User: Which surface of ribose-5-phosphate isomerase does this 76-residue minibinder cover?

Target: GQREETASSQVKTSLLGTPNNQVLGIGSGSTIVHAVHRLAERVKEENLTIVCIPTSFQARQLILQNGLTLSDLDRHPELDVAIDGADEVDSDLNLIKGGGGCLTQEKIVAGYAKCFIVIADYRKKSESLGERWKKGIPIEVIPMAYVPVTRALTKNFGGAAELRMAVSKAGPVVTDNGNFILDWKFDKVHEWSEVNTAIKMIPGVVETGLFIDMAEVVYFGMEDGSVSVREKQPR

Starting binder: SFFFDDDDDNDFFTASDWKELKGVKTRRGLRRFLRRMTRKFQRRRRNGDGGDPFDIFDDLFVVAILAFIYFFRRNR

A model of the two together, with the target as the first chain:
Amino acid sequence: GQREETASSQVKTSLLGTPNNQVLGIGSGSTIVHAVHRLAERVKEENLTIVCIPTSFQARQLILQNGLTLSDLDRHPELDVAIDGADEVDSDLNLIKGGGGCLTQEKIVAGYAKCFIVIADYRKKSESLGERWKKGIPIEVIPMAYVPVTRALTKNFGGAAELRMAVSKAGPVVTDNGNFILDWKFDKVHEWSEVNTAIKMIPGVVETGLFIDMAEVVYFGMEDGSVSVREKQPR
Amino acid sequence: SFFFDDDDDNDFFTASDWKELKGVKTRRGLRRFLRRMTRKFQRRRRNGDGGDPFDIFDDLFVVAILAFIYFFRRNR
Repeated sequence: GQREETASSQVKTSLLGTPNNQVLGIGSGSTIVHAVHRLAERVKEENLTIVCIPTSFQARQLILQNGLTLSDLDRHPELDVAIDGADEVDSDLNLIKGGGGCLTQEKIVAGYAKCFIVIADYRKKSESLGERWKKGIPIEVIPMAYVPVTRALTKNFGGAAELRMAVSKAGPVVTDNGNFILDWKFDKVHEWSEVNTAIKMIPGVVETGLFIDMAEVVYFGMEDGSVSVREKQPR
Repeated sequence: SFFFDDDDDNDFFTASDWKELKGVKTRRGLRRFLRRMTRKFQRRRRNGDGGDPFDIFDDLFVVAILAFIYFFRRNR
């Protein structure tokens, strides 16, 4: 009839009028599992055209189990949005990630997205890193280098670094990339941009769980059910 | 339904909201739009429109994703 185009139809028309599917990066962890289930329901209900790039084996399984379209960086070297959680968020939007061991692929996907959106509950909201997350900053390392990297971390930055041991396997955690994780328990608040750069230069370090100047926005689900938002400060 | 097709008074994301988003030209403007949608979501939750504890992430989260996609595709 004569009814006006609805908001749903207008959004779909605007997005579907491009030559490419919307490309979403799908993070890892428990918050993301819930988010993906809800996303999949909306994709089906609204017949949205999206493809998903995972950050872990878990994310890959989740995409497929929910009937979403799996893709990769070979087909889509740039993403529209990456969605992920965090272990802690400070007032400058610095993140600790990698409690689930997926930091490297999480950072790759977030780094090639036009926009990196973070979702977390209120327990992840801090003013300074280390206030709530006590398990340290995950550092992914080439297995042969785990001892010298441990020594370099403590020598150069203090604190202690420990090899992450697996559960139900007599040995260390092995990442989706075939690497080990050191959990660096820092003993003070550092200049995270400088420390992140310095750590990444240590031979044998693959990546860190410090996500600096990457998040566009963080949405926190508060205890009372409200939403608190932290936004990247424009320059 | 999240995107309402038939002028349902319970629509979270309306034609008026879409018109506002289309007029956004700056990152600051996008942030204002999303803050308003956050307040809209919170108001609806106080009025008993939510049922599932994670519905707040569903409605607002989807709007945020689509708004960021739309803005950055157009303004990059």

Reply: It covers a largely hydrophobic stretch of strands, including target Ile83, Ile117, Ile119, Tyr219 and Val227, and the neighboring helix bearing His34, Arg38, Arg42 and Glu46. The binder's third helix lies across this surface, while its second reaches target Glu216 and Glu231. Every structure and every effect on binding here is computed, with no experiment behind it.

User: Each step is compared with the best so far, the working design. The first is p.Trp18His + p.Thr38Val. Binder Trp18 rests on target Val11 and Ser14, and binder Thr38 on target Val227. Does the variant retain, exceed or fall short of the starting design's predicted binding?

Reply: It is predicted to fall short. Val38 touches target Val227 and Val229, but His18 finds no lasting partner, and binder Asp58 loses its salt bridges to target Arg38 and Arg42. Those losses may outweigh the added hydrophobic contact.

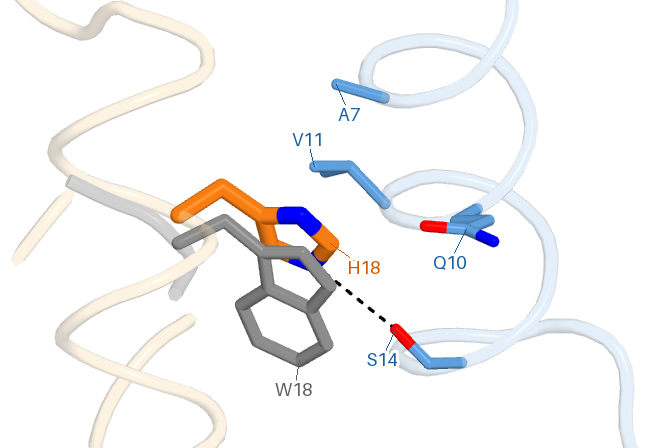
The p.Trp18His swap near target Val11 and Ser14, with the old side chain gray, the new one orange and target residues blue. These views use one predicted model apiece and draw its polar contacts as dashes; the description keeps to bonds found in a majority of the models.

User: Is predicted binding tighter or looser after p.Trp18Glu + p.Asp55Glu? Binder Trp18 starts on the same patch, and Asp55 pairs with target Arg38.

Reply: Looser, by prediction. Glu18 touches target Leu15 instead, and Glu55 drops its salt bridge despite keeping the charge. Binder Asp59 picks up target Arg38, but Asp58 again lets go. Neither swap can be blamed separately.

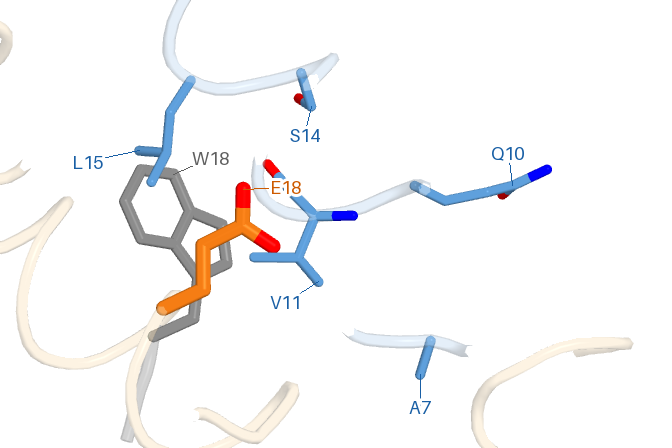
The p.Trp18Glu swap with target Val11, Ser14 and Leu15.

User: Is p.Gln42Tyr + p.Phe54Ser predicted to strengthen or weaken binding? Binder Gln42 touches target Ser226 and hydrogen-bonds to the Val227 backbone, while Phe54 leans on target His34.

Reply: It is predicted to weaken it greatly. Tyr42 keeps only the Ser226 contact, and Ser54 leaves His34. Losing both a backbone hydrogen bond and an aromatic contact may explain the drop.

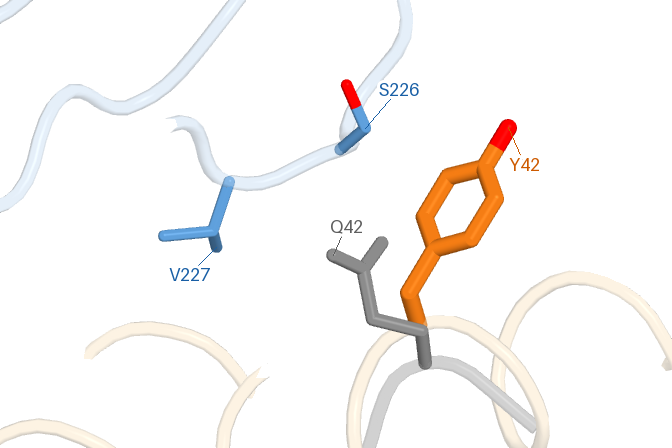
The p.Gln42Tyr swap beside target Ser226 and Val227.

User: Compare p.Asp6Glu + p.Leu34Phe with the working design: which is predicted to bind more tightly? Binder Asp6 only grazes target Thr6, as Leu34 does target Tyr219.

Reply: The working design, by a wide predicted margin. The variant cannot be placed reliably on the target, and such faint original contacts don't explain why.

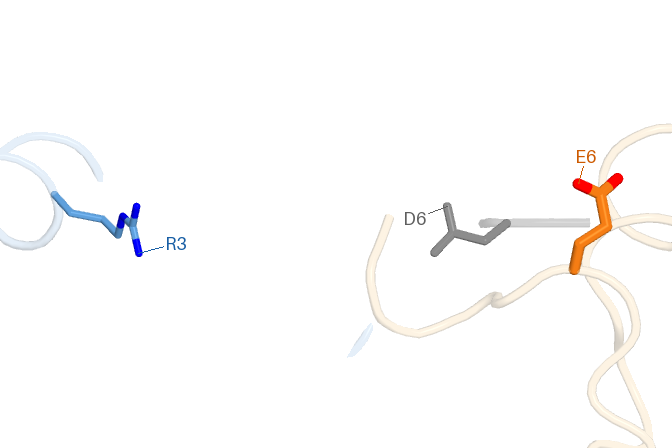
The p.Asp6Glu swap near target Arg3.

User: Does p.Ile65Trp + p.Arg73Tyr reduce computed binding? Binder Ile65 sits on target Ile83. Arg73 hydrogen-bonds to target Thr18 and the Asn21 backbone, touches Gln22 and pairs with Asp80.

Reply: Yes, predicted binding falls sharply, again without a trustworthy binding position. Tryptophan may be too bulky over Ile83, and tyrosine cannot form a salt bridge, but the two effects aren't separated.

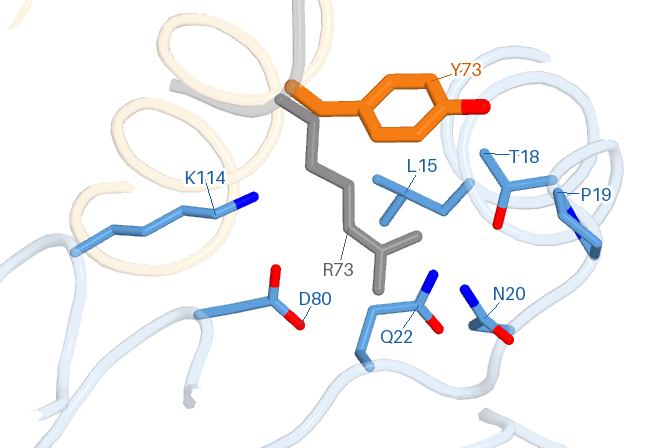
The p.Arg73Tyr swap, with the variant overlaid on the earlier design's pose, near target Thr18, Gln22 and Asp80.

User: What's p.Phe3Tyr likely to do? Binder Phe3 lies against target Glu46.

Reply: Likely diminish binding, according to the prediction. Tyr3 keeps Glu46 and adds target Arg3, while elsewhere binder Gln42 loosens from target Val227 and Asp58 loses its bridge to target Arg38. The local contacts don't explain the cost of one hydroxyl.

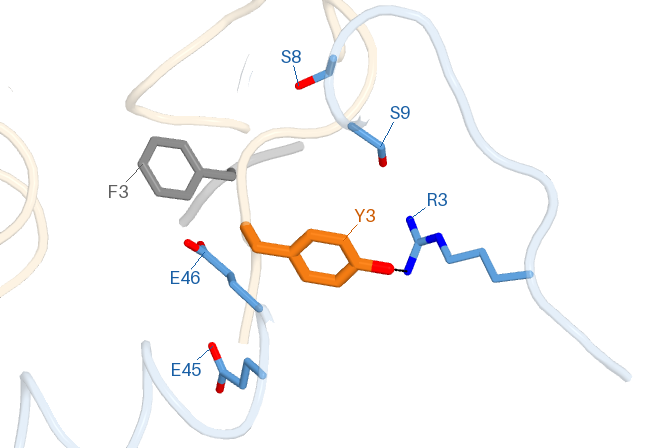
The p.Phe3Tyr swap with target Arg3 and Glu46.

User: Binder Phe68 contacts target Cys115, Ile117, Glu216 and Val217. Does p.Phe68Trp retain, exceed or fall short of the working design's modelled binding?

Reply: It exceeds it in the prediction and becomes the working design. Trp68 stays on Cys115, Ile117 and Glu216, and the broader ring plausibly covers this partly hydrophobic patch better. Binder Arg27 also gains a hydrogen bond to the target Lys114 backbone, and Phe57 meets target Tyr219.

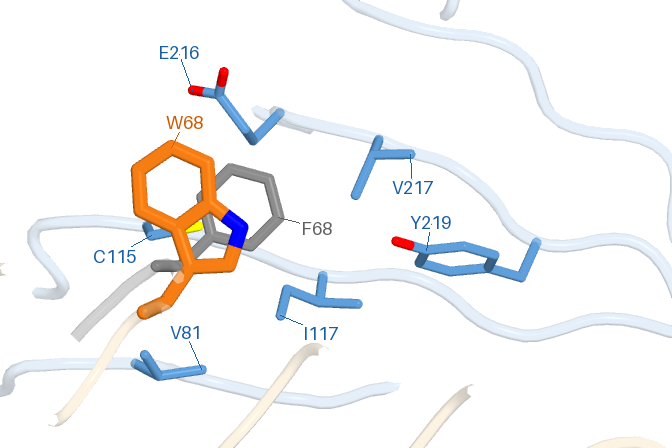
The p.Phe68Trp swap among target Cys115, Ile117, Glu216 and Val217.

User: Is binding expected to be tighter or looser after p.Asp58Leu + p.Ile69Phe? Binder Asp58 now lies against target Arg38, and Ile69 against target Gln22 and Val81.

Reply: Tighter, as modelled, and both swaps carry forward. Leu58 nestles against target His34, Ala35 and Arg38, whose long side chain offers nonpolar surface as well as charge. Phe69 keeps its predecessor's partners and adds target Val23, Leu24, Ile50 and Asp80. Broader hydrophobic burial probably helps, even though binder Arg73 loses its bridge to Asp80. Each swap's share is unknown.

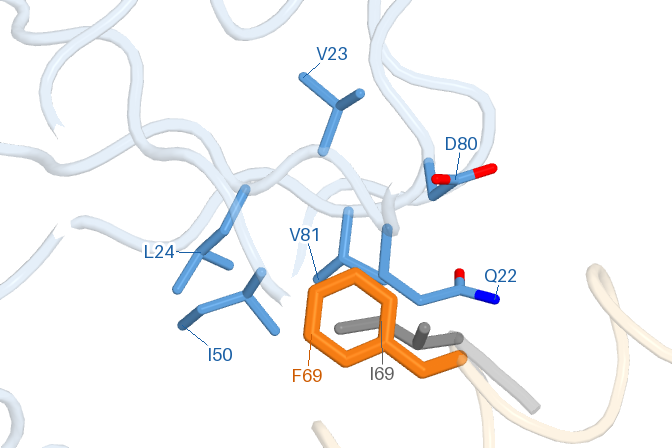
The p.Ile69Phe swap among target Gln22, Val23, Leu24, Ile50, Asp80 and Val81.

User: Is p.Phe57Trp + p.Arg73Glu predicted to strengthen or weaken binding? Binder Phe57 contacts target Ile119, Tyr219, Phe220, Gly221 and Val227, while Arg73 touches Gln22.

Reply: Neither; predicted binding stays about the same, so the working design stands. Trp57 adds target Thr31, Ala120 and Asp121 and a hydrogen bond to the Tyr219 backbone. Glu73 hydrogen-bonds to target Asn20. Either the extra contacts add little or the swaps offset each other.

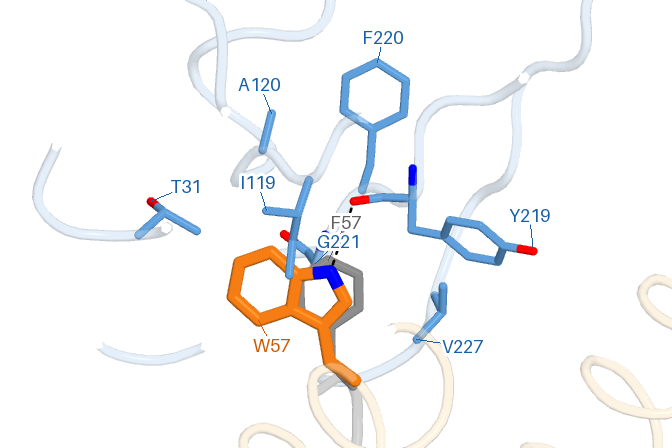
The p.Phe57Trp swap with target Thr31, Ile119, Ala120, Tyr219 and Val227.

User: Which is predicted to bind more tightly, p.Asp59Gln + p.Trp68Val or the working design? Binder Asp59 pairs with target Arg38, and Trp68 covers target Cys115, Ile117 and Glu216.

Reply: The working design, as computed. Gln59 merely brushes Arg38, though binder Asp55 takes over the salt bridge. Val68 touches target Val81 and Cys115 but leaves Ile117 and Glu216. That fits a preference for a large ring at 68, although the lost charge may contribute.

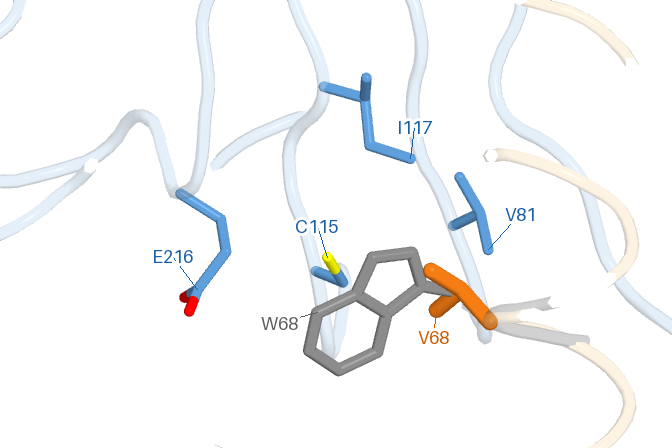
The p.Trp68Val swap with target Val81, Cys115, Ile117 and Glu216.

User: Does p.Phe12Leu + p.Gln42Glu reduce modelled binding? Binder Phe12 has no regular target partner, and Gln42 touches target Val227 and hydrogen-bonds to its backbone.

Reply: No, it increases predicted binding, and both swaps join the working design. Leu12 reaches target Arg42. Glu42 keeps the backbone hydrogen bond, which tyrosine lost, and also touches target Ser226. A glutamine-sized hydrogen-bond acceptor seems to suit this strand edge, but Leu12 could equally account for the gain.

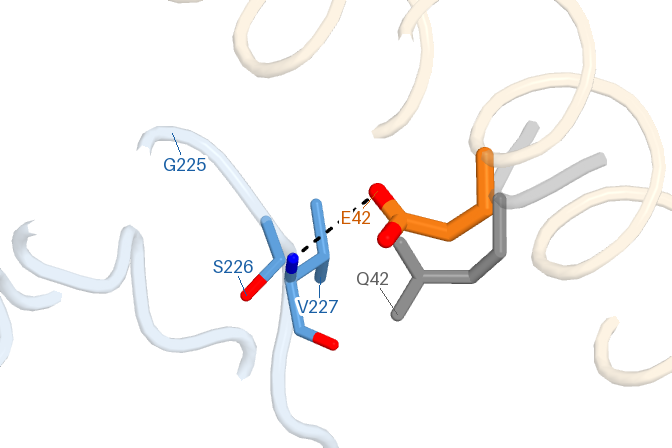
The p.Gln42Glu swap beside target Gly225, Ser226 and Val227.

User: What's p.Phe2Ser + p.Phe72Leu likely to do? Binder Phe2 contacts target Arg42, Glu46 and Leu48, with a backbone hydrogen bond to Glu46. Phe72 contacts target Asp80, Lys114 and Cys115.

Reply: Likely nothing to predicted binding, so neither is kept. Ser2 hydrogen-bonds to Glu46, binder Phe3 moves against that same residue, and Leu72 holds Asp80 and Lys114. Both rings may be dispensable.

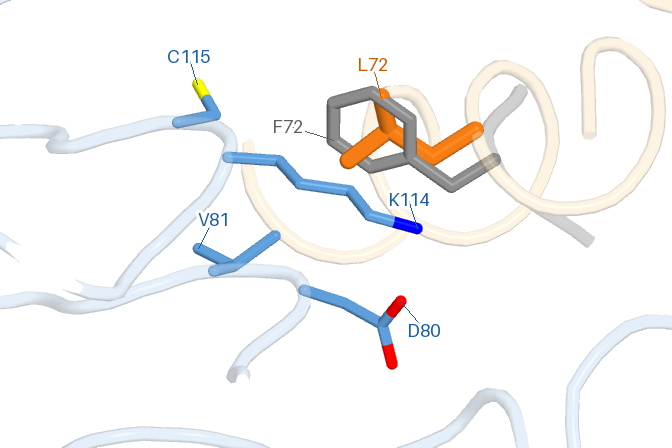
The p.Phe72Leu swap, made alongside p.Phe2Ser, with target Asp80, Lys114 and Cys115.

User: Take p.Phe72Leu alone, replacing that ring on target Asp80, Lys114 and Cys115. Does it retain, exceed or fall short of the working design's computed binding?

Reply: It retains it, by prediction, and Phe72 stays. Leu72 again gives up only Cys115, suggesting that a smaller hydrophobic side chain suffices on this charged rim.

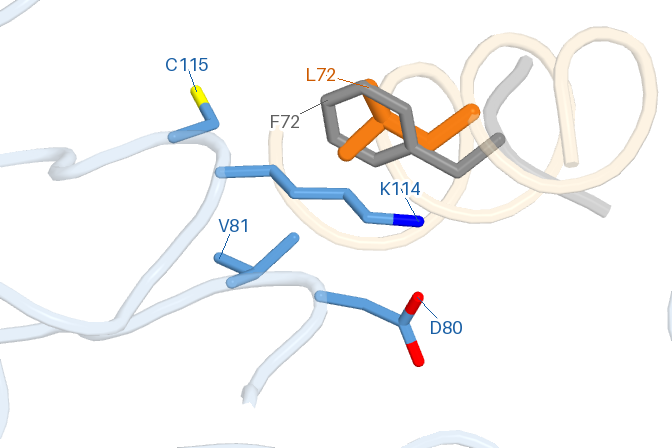
The p.Phe72Leu swap alone, with target Asp80, Val81, Lys114 and Cys115.

User: Is predicted binding tighter or looser after p.Asp49Leu + p.Pro53Arg? Binder Asp49 makes no consistent target contact, and Pro53 skims target Gly225.

Reply: Looser, as computed. Arg53 lies against target Asp224 and Gly225 and hydrogen-bonds to the Asp224 backbone. Leu49 remains unengaged, and binder Leu12 loses target Arg42. Perhaps removing a helix-starting proline or exposing a leucine unsettles the binder, but the contacts leave the cause open.

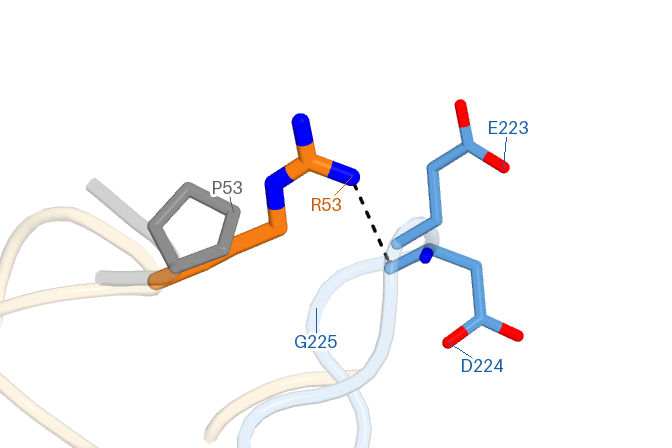
The p.Pro53Arg swap beside target Glu223, Asp224 and Gly225.

User: Is p.Phe2Ser alone predicted to strengthen or weaken binding? It replaces the binder ring on target Arg42, Glu46 and Leu48.

Reply: Neither; predicted binding is essentially unchanged, and Phe2 stays. Ser2 makes no lasting contact this time, so this end of the binder apparently gains little from the ring.

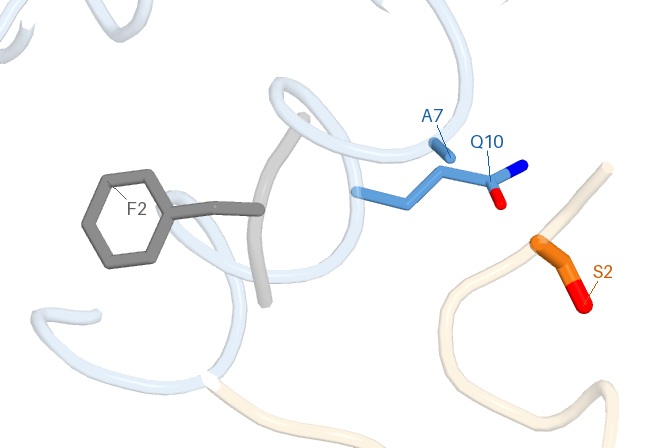
The p.Phe2Ser swap, with the old binder overlaid on the new pose, near target Ala7 and Gln10.

User: Compare p.Val24Ile + p.Asp55Asn with the working design: which is expected to bind more tightly? Binder Val24 has no settled target partner, and Asp55 now only brushes target Arg38.

Reply: Neither; they look equivalent in the prediction, and the working design stands. Ile24 stays out of contact, while Asn55 rests against Arg38. The charge at 55 is probably expendable because binder Asp59 already pairs with that arginine.

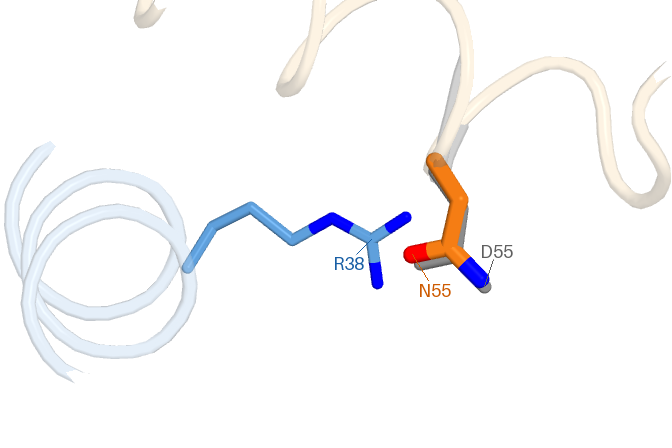
The p.Asp55Asn swap beside target Arg38.

User: Does p.Phe2Gln + p.Phe54Ile reduce computed binding? Binder Phe2 lies on target Arg42, Glu46 and Leu48, and Phe54 on target His34.

Reply: No, predicted binding holds, and neither swap is adopted. Both new side chains lose touch with the target, so the His34 contact looks optional here. That shifts suspicion for the earlier large drop toward Tyr42, although serine at 54 and the different background could also matter.

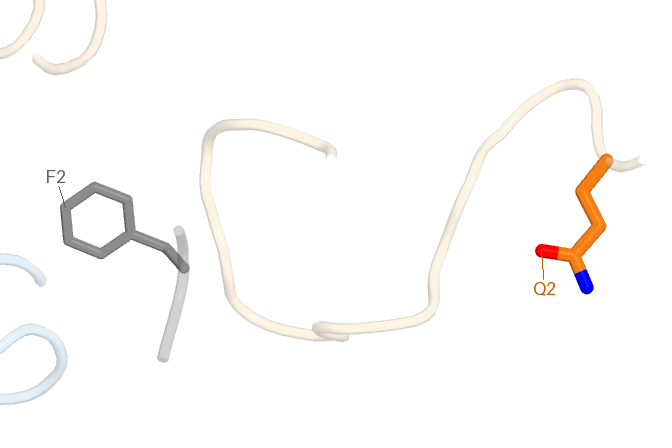
The p.Phe2Gln swap, with the old binder overlaid on the new pose and no target residue near enough to draw.

User: Which design is best overall?

Reply: The one carrying p.Phe12Leu + p.Gln42Glu + p.Asp58Leu + p.Phe68Trp + p.Ile69Phe. It is predicted to bind far better than the start, with a confidently modelled interface.

Final binder: SFFFDDDDDNDLFTASDWKELKGVKTRRGLRRFLRRMTRKFERRRRNGDGGDPFDIFLDLFVVAILAWFYFFRRNR

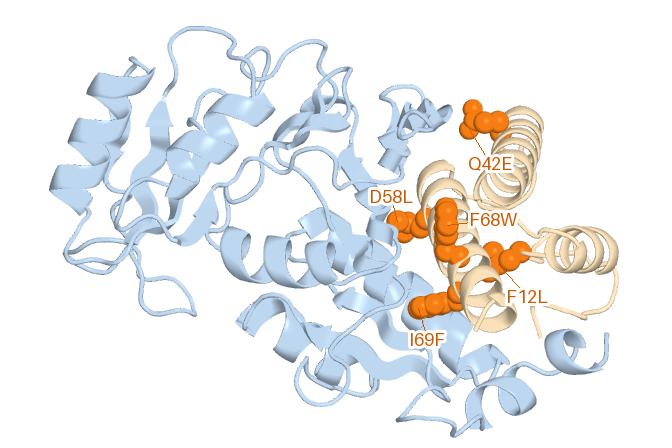
The whole final complex, with the target pale blue, the binder pale orange and side chains that differ from the start as orange spheres.

User: What does this target want from a binder?

Reply: The predictions favor a broad hydrophobic face on the third helix. Binder Phe57, Leu60, Phe61 and Ile65 cover the strands around target Ile83, Ile119, Tyr219 and Val227. Tryptophan at 68, over target Cys115 and Ile117, is the only gain traced to a single swap. Leucine at 58, against the target helix, and phenylalanine at 69, near target Leu24 and Val81, are favored as a pair. So are Leu12, on target Arg42, and Glu42, bonded to the target Val227 backbone.

Around that core, the modelled design matches charges: binder Asp59 with target Arg38 and Arg42, binder Arg27 and Arg31 with target Glu216, and binder Arg35 with target Glu231. Binder positions 2 and 72 tolerate smaller side chains, and 54 appears to accept isoleucine.

The predictions disfavor tyrosine at binder position 3. With less certainty, since each came with another swap, they also argue against valine at 68, tyrosine at 42, tryptophan at 65, phenylalanine at 34, arginine at 53 and replacing Trp18 with histidine or glutamate.